# Side-chain substitutions in a nanobody designed against a putative pre-16S rRNA nuclease

The target was a putative pre-16S rRNA nuclease from Alphaproteobacteria, possibly a single domain of it: MHIRNINEINNLIGRGQRVLGLDLGTKTIGLALSDVERIVATPYKSLSRKKFSLNAKELKVITKSENVGALIIGLPMNMDGSFGPAAQSIKDYSKKLAHEDFALISLWDERLSTVAVEKIMIQADLSRKRRSQIVDKLAATFILQGALDLMSTNNI

The starting binder was a nanobody (VHH) of 122 residues: QVQLQESGGGLVQAGGSLRLSCAASGSIFIFYPVGWYRQAPGKEREFVATIRILGGTYYADSVKGRFTISRDNAKNTVYLQMNSLKPEDTAVYYCAVKAVGGDVGSLGAPYWGQGTQVTVSS

The predicted pose of the binder on its target:
Amino acid sequence: MHIRNINEINNLIGRGQRVLGLDLGTKTIGLALSDVERIVATPYKSLSRKKFSLNAKELKVITKSENVGALIIGLPMNMDGSFGPAAQSIKDYSKKLAHEDFALISLWDERLSTVAVEKIMIQADLSRKRRSQIVDKLAATFILQGALDLMSTNNI
Amino acid sequence: QVQLQESGGGLVQAGGSLRLSCAASGSIFIFYPVGWYRQAPGKEREFVATIRILGGTYYADSVKGRFTISRDNAKNTVYLQMNSLKPEDTAVYYCAVKAVGGDVGSLGAPYWGQGTQVTVSS
Repeated sequence: MHIRNINEINNLIGRGQRVLGLDLGTKTIGLALSDVERIVATPYKSLSRKKFSLNAKELKVITKSENVGALIIGLPMNMDGSFGPAAQSIKDYSKKLAHEDFALISLWDERLSTVAVEKIMIQADLSRKRRSQIVDKLAATFILQGALDLMSTNNI
Repeated sequence: QVQLQESGGGLVQAGGSLRLSCAASGSIFIFYPVGWYRQAPGKEREFVATIRILGGTYYADSVKGRFTISRDNAKNTVYLQMNSLKPEDTAVYYCAVKAVGGDVGSLGAPYWGQGTQVTVSS
């Protein structure tokens, strides 16, 4: 199994299957979940970062219980499109998940949603501290919603 | 915990306009998708429009081009501008935070407001 292009996902998963967004942090894995129509993303859970086999087992259980067909993993690429150490580590982790073969895996270039996130934070007139707290809590949701918006023909 | 209050409903002639407001108390509009739904007498509640956390909008086919959803993140308020109103738009309009929970077993149900009546006369 290999990493899929985001544009392939809707055609490869079943009608009514959900999509799970992942924010792979150093201490936690943030999770967001889509609705069955794959229009909206909301926060779901946060998992403690453990060794790969244990976290992969947790993810497999979630994909089964929530009828998830694909995982969208945030990828913090450098602005020039190259991979820094964090992005390379996430890519390597994602390849290992793809070999577990319990769901399709795709990556989301976080640069594609950064402008929209920043705009919302400015419009909400939030303090720097509050913005940081929100980003930490909602990172997986921003990743998943950005991906869902691209996958949808009704993006505005 | 979110409490939602709709306002702006009323009686209007066909072809007219209304603007509905949904104000939230508590902390959280900018962190959840917010939607408008409506229920006519004797019918099921139906989706009208939603604005998602990154600002994208999505509309039911029956209202596209006539209704516009927007939000003011600083005021924690979502609006539904309804233009070119038709008698078929007559319903109680509800604001909701549609968490994944309506369609996901382990997450909670959507939070609903009390509703505001919109009546469009011919």

The site on the target combined a helical surface, including I120, I134, L138, T141, F142, Q145 and D149, with a stretch of strand and loop from L33 to Y44. The nanobody met the helices with CDR1, CDR2 and framework residue N73, and the strand and loop with all three CDRs. Numbering is sequential along each chain and follows no antibody scheme.

Every structure and binding outcome is a prediction from a modelled interface, not a measurement. Each trial altered the running best, initially the starting design, and was compared with it.

## 1. G55→L + Y58→L

In CDR2, G55 only grazed target I120, while Y58 rested against target I39. The G55→L + Y58→L change was predicted to hurt binding severely and was discarded. The variant had no reliable pose. Leucine may have crowded position 55 or replaced the aromatic ring at 58 poorly, but the two effects could not be separated.

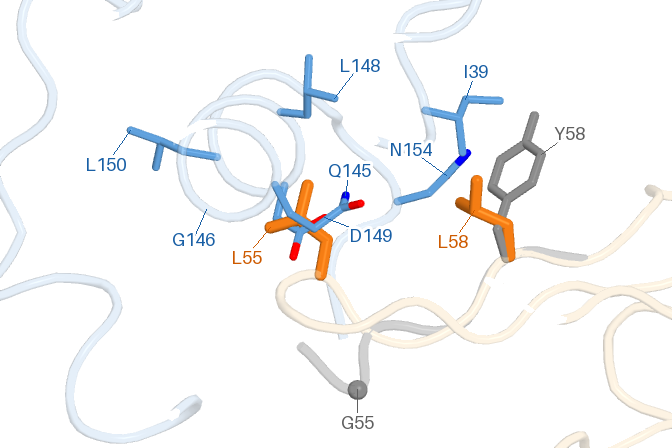
G55→L + Y58→L laid onto the earlier pose near target I39, Q145 and D149, with old side chains in gray, new ones in orange and target residues in blue. Each close-up shows one of several predicted models, with close polar atoms joined by dashes; a bond that most other predictions lack is treated as absent in the text.

## 2. I53→A + G105→R

I53 in CDR2 packed against target T141, F142 and Q145, whereas G105 in CDR3 had no persistent contact. This variant was a far worse predicted binder than the running best and was dropped. It could not be placed with confidence. Alanine plausibly left a gap against the helix, although the arginine may also have disturbed CDR3.

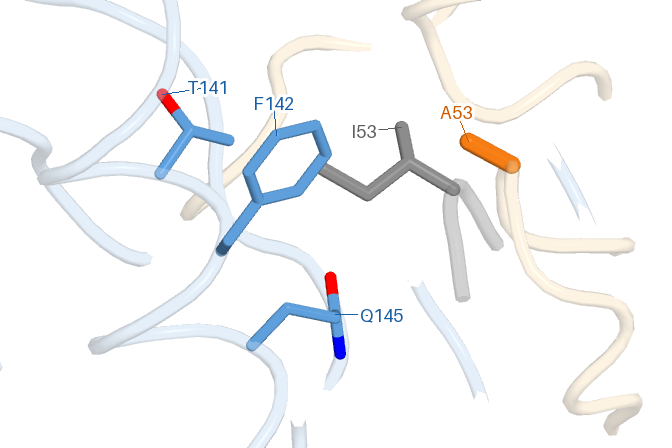
I53→A laid onto the earlier pose beside target T141, F142 and Q145.

## 3. R52→G + Y58→D

R52 in CDR2 formed a salt bridge with target D149, hydrogen-bonded to the backbone of target I39, and touched I39, V40 and Q145. The binder's Y58 also lay on I39. R52→G + Y58→D was a large predicted loss for binding, so the starting design remained. No dependable pose emerged. Glycine may have loosened the loop, and aspartate is a poor partner for isoleucine.

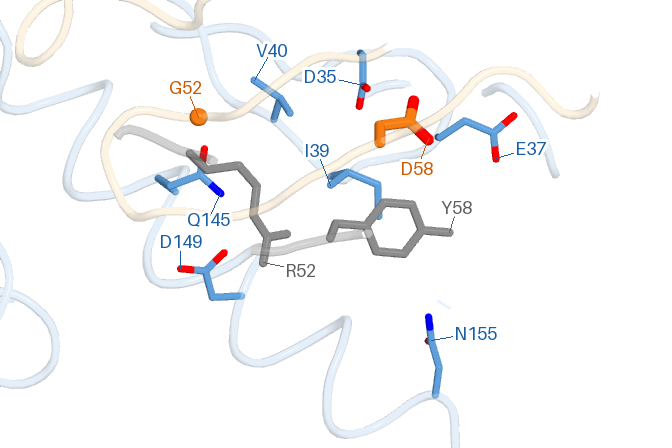
R52→G + Y58→D with target I39, V40, Q145 and D149.

## 4. L54→F + P110→K

L54 in CDR2 contacted target I120, F142 and Q145, while P110 in CDR3 made no regular contact. With L54→F + P110→K, predicted affinity rose, and this variant became the running best.

F54 spread across target A116, V117, I120, T141 and F142, while K110 stayed clear of the target. Binder I53 moved from target T141 and F142 to P43, binder I30 reached target A124, and binder N73 gained a hydrogen bond to target Q123. The larger ring probably filled the hydrophobic patch better, though it was never tested without the lysine.

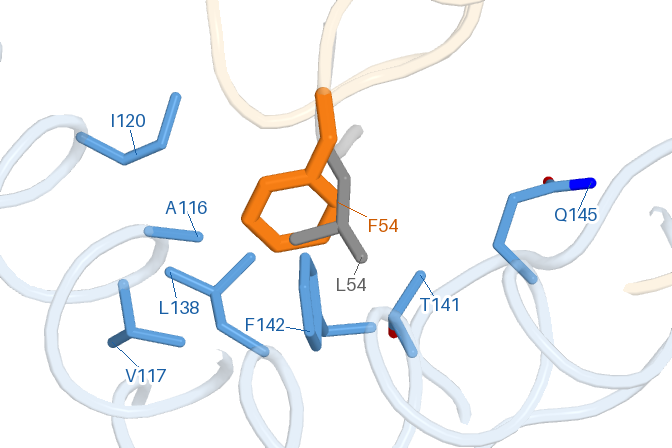
L54→F among target A116, V117, I120, T141 and F142.

## 5. F31→E + G101→E

F31 in CDR1 now lay among target I120, M121, A124, L126, I134 and L138. The backbone of G101 in CDR3 hydrogen-bonded to target R18 and T42. When F31→E + G101→E was tried, modelled binding held roughly steady, and the running best was retained.

E31 kept contact with target I134 and formed a salt bridge with target R130, while E101 had no lasting contact. Binder I30 picked up target M121 and L126. The new ion pair and this repacking may have offset the losses.

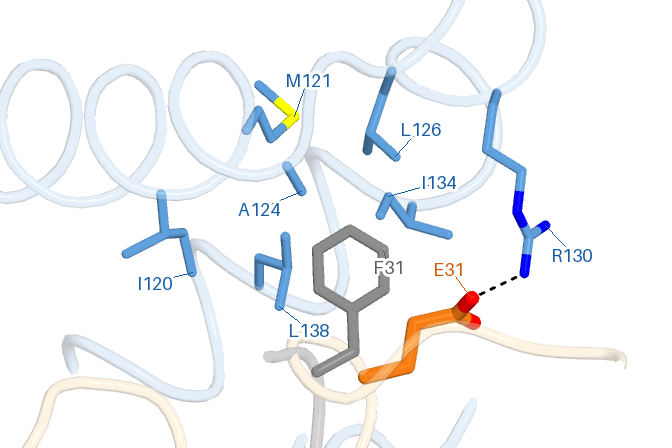
F31→E with target R130, I134 and L138.

## 6. G101→N + V104→R

Both positions lay in CDR3, with G101 bonded to target R18 and T42 and V104 resting on target I39. In the model, G101→N + V104→R appeared to impair binding, and it was set aside. Neither new residue engaged the target consistently. Binder V100 gained contacts with target L33 and T42, apparently too little to replace the lost hydrogen bonds and hydrophobic packing.

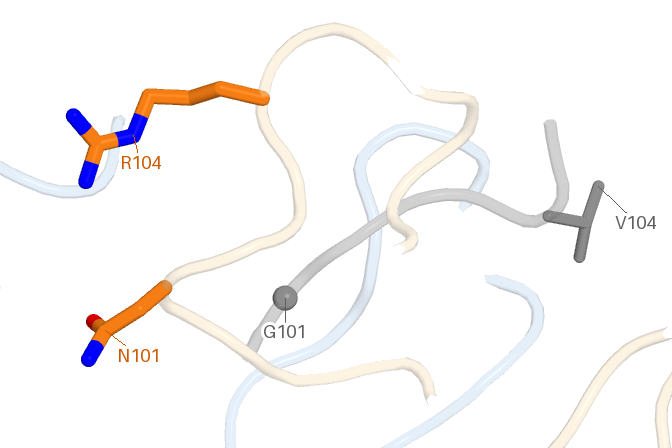
G101→N + V104→R with the old binder laid onto the new pose and no target residue close enough to be drawn.

## 7. F54→D + G101→F

F54 covered the target patch around V117, I120 and F142, and G101 held target R18 and T42. This change hurt predicted binding greatly and was not kept. The pose shifted, D54 came close to the like-charged target D149, and F101 found no stable partner. Exchanging hydrophobic packing for charge repulsion was a likely cause, compounded by the lost bonds at 101.

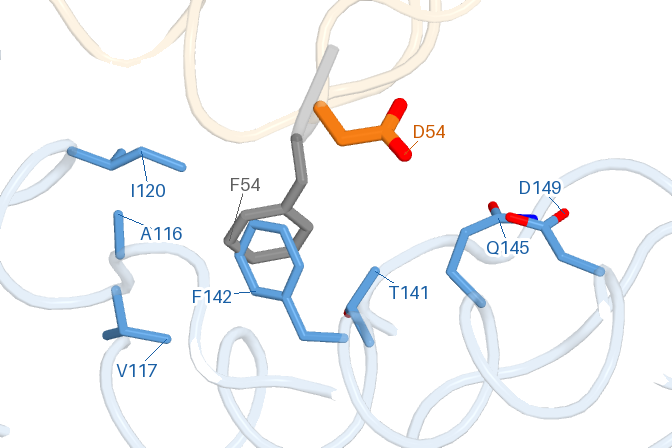
F54→D with target I120, F142 and D149.

## 8. F54→P + G101→L

Again F54 began on the target's hydrophobic patch and G101 on target R18 and T42. The variant was predicted to be a worse binder than the running best, which stood.

In a shifted pose, P54 touched target V115, F142 and Q145, L101 lacked steady contacts, and binder D103 formed a salt bridge with target K137. Proline probably covered the patch less well than phenylalanine, but being uncharged may have suited it better than aspartate.

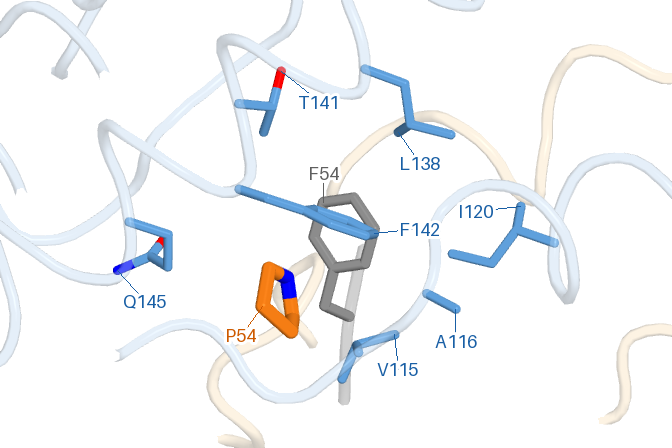
F54→P with target V115, I120, F142 and Q145.

## 9. I53→N + Y58→W

In CDR2, I53 touched target P43 and Y58 touched target I39. I53→N + Y58→W was a heavy loss for computed binding and was abandoned. With no trustworthy pose, contacts could not explain the result. A polar amide in a nonpolar position and an oversized ring were both possible causes.

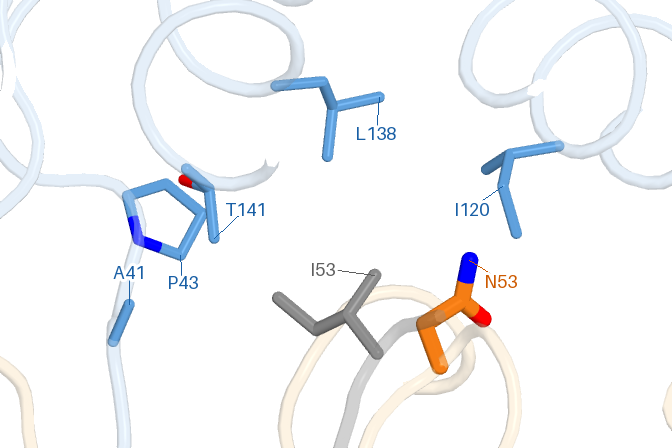
I53→N laid onto the earlier pose near target P43, L138 and T141.

## 10. R52→T

R52 still paired with target D149, bonded to the backbone of target I39, and packed against V40 and Q145. With R52→T, predicted affinity rose sharply, and the substitution was carried forward.

T52 touched only target Q145, but binder I53 left target P43 and returned to T141, F142 and Q145. The shorter side chain apparently let CDR2 settle against the helix, which outweighed the salt bridge. The loss of that bridge was therefore unlikely to explain trial 3 by itself.

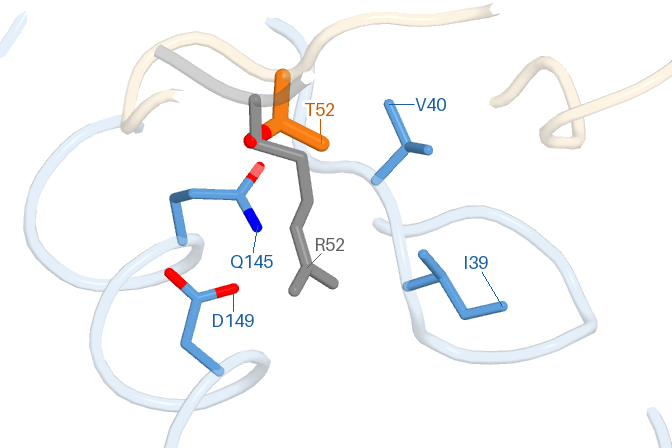
R52→T with target I39, V40, Q145 and D149.

## 11. I53→M

I53 was now seated on target T141, F142 and Q145. I53→M was tried alone, and modelled binding dropped, so isoleucine stayed. M53 retained target T141 and F142 but lost Q145, while binder I28 gained target I134. Since both side chains are hydrophobic, the compact, branched shape of isoleucine probably mattered.

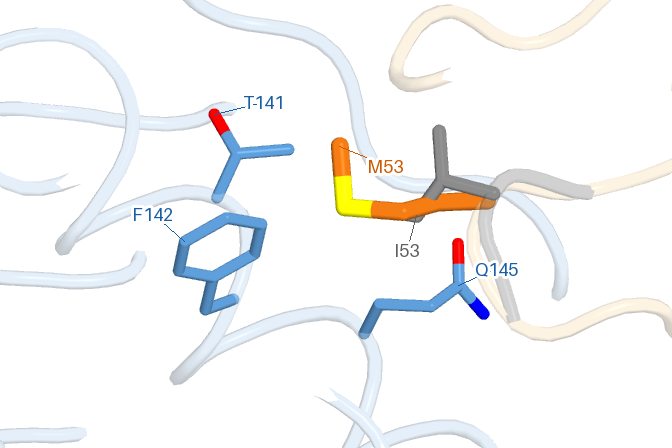
I53→M beside target T141, F142 and Q145.

## 12. Y58→I + D103→E

Y58 lay on target I39. D103 in CDR3 hydrogen-bonded to the backbone of target V36 but pressed against the like-charged target D35. The modelled pair appeared to impair binding severely and was discarded.

I58 still touched target I39, and E103 packed on target V36 without the hydrogen bond. These modest differences did not explain so large a loss, although every variant lacking Y58 had fared similarly.

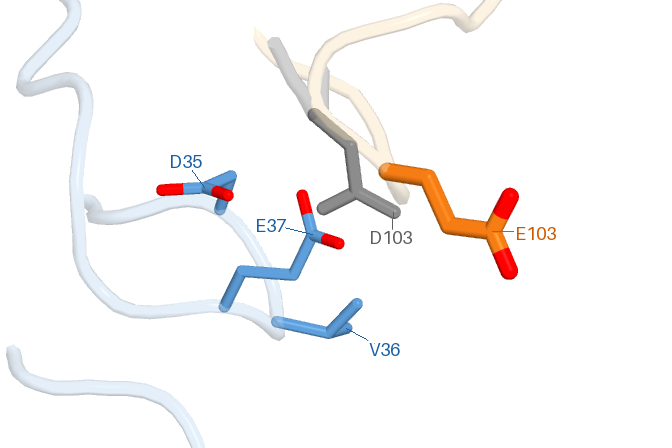
D103→E beside target D35, V36 and E37.

## 13. F31→Y + D103→K

F31 contacted target I134 and L138, and D103 sat against target D35 and V36. The change was predicted to hurt binding and was not adopted.

Y31 added target K137 to its contacts, and K103 lay against target E37. CDR3 gained backbone hydrogen bonds with target V36 and E37, but binder G101 lost its bond to target T42 and binder V100 left target Y44. This rearrangement may have cancelled any benefit of reversing the charge.

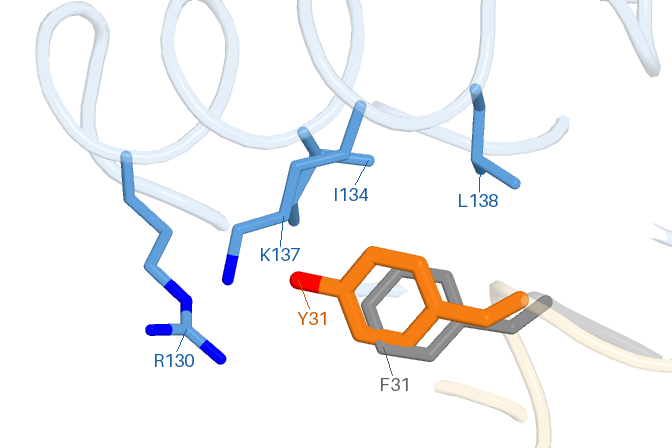
F31→Y with target I134, K137 and L138.

## 14. F31→Y + G101→Y

F31 rested on target I134 and L138, and G101 bonded to target R18 and T42. This variant was a far worse predicted binder than the running best, which was kept.

The pose shifted, with Y31 preserving the old contacts and Y101 making none that persisted. Bulk at 101 was the likelier cause, though tyrosine at 31 had now appeared in two weaker variants.

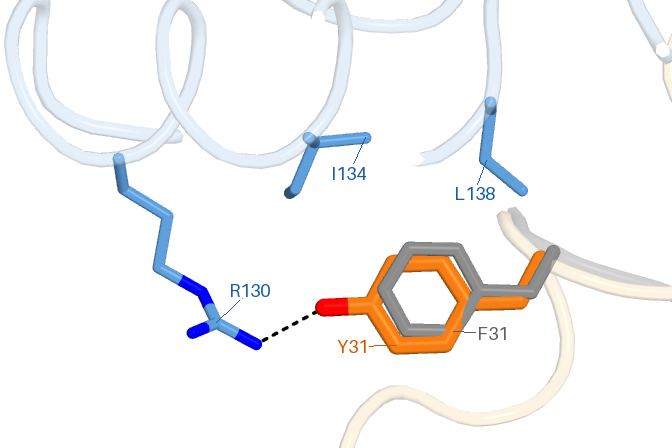
F31→Y with target R130, I134 and L138.

## 15. D103→G + G108→D

In CDR3, D103 bonded to target V36 while abutting target D35, and G108 had no regular contact. D103→G + G108→D was a predicted gain for binding and became the running best.

G103 only brushed target D35 and V40, and D108 stayed off the interface. Removing the acid without introducing a long side chain probably relieved repulsion, although a contribution from D108 could not be excluded.

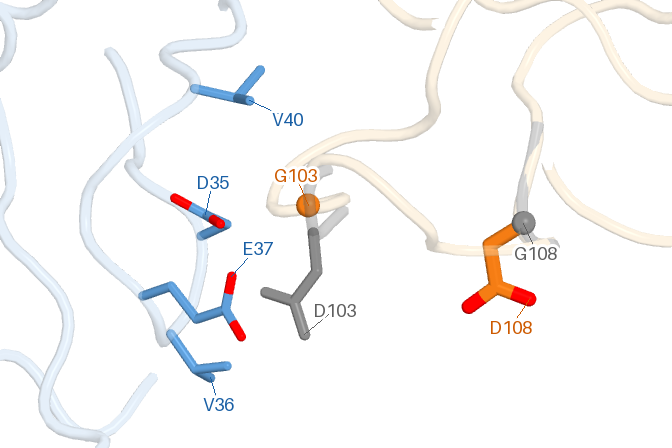
D103→G + G108→D with target D35, V36, E37 and V40.

## The best design and the target's preferences

The best design combined R52→T + L54→F + D103→G + G108→D + P110→K: QVQLQESGGGLVQAGGSLRLSCAASGSIFIFYPVGWYRQAPGKEREFVATITIFGGTYYADSVKGRFTISRDNAKNTVYLQMNSLKPEDTAVYYCAVKAVGGGVGSLDAKYWGQGTQVTVSS

It was predicted to bind far better than the starting design, with a confidently modelled interface.

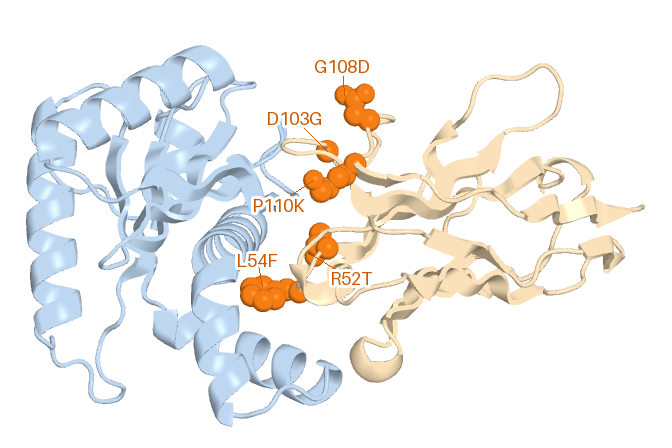
The final complex, with the target in pale blue, the binder in pale orange and side chains that differ from the start as orange spheres.

The predictions favored close hydrophobic packing of CDR2 against the target helices: a short threonine at 52, branched isoleucine at 53 on target T141, F142 and Q145, and phenylalanine at 54 over target A116, V117, I120 and F142. Only the choices at 52 and 53 were supported by single substitutions. Binder I30 and F31 extended this packing, although position 31 appeared to tolerate a glutamate that reached target R130.

On the strand and loop, the models favored keeping Y58 and V104 against target I39, glycine at 101 for backbone bonds to target R18 and T42, and glycine at 103 beside target D35. They argued against acidic residues near target D35 or D149, bulky residues at 101, and preserving a salt bridge at the expense of a snug fit.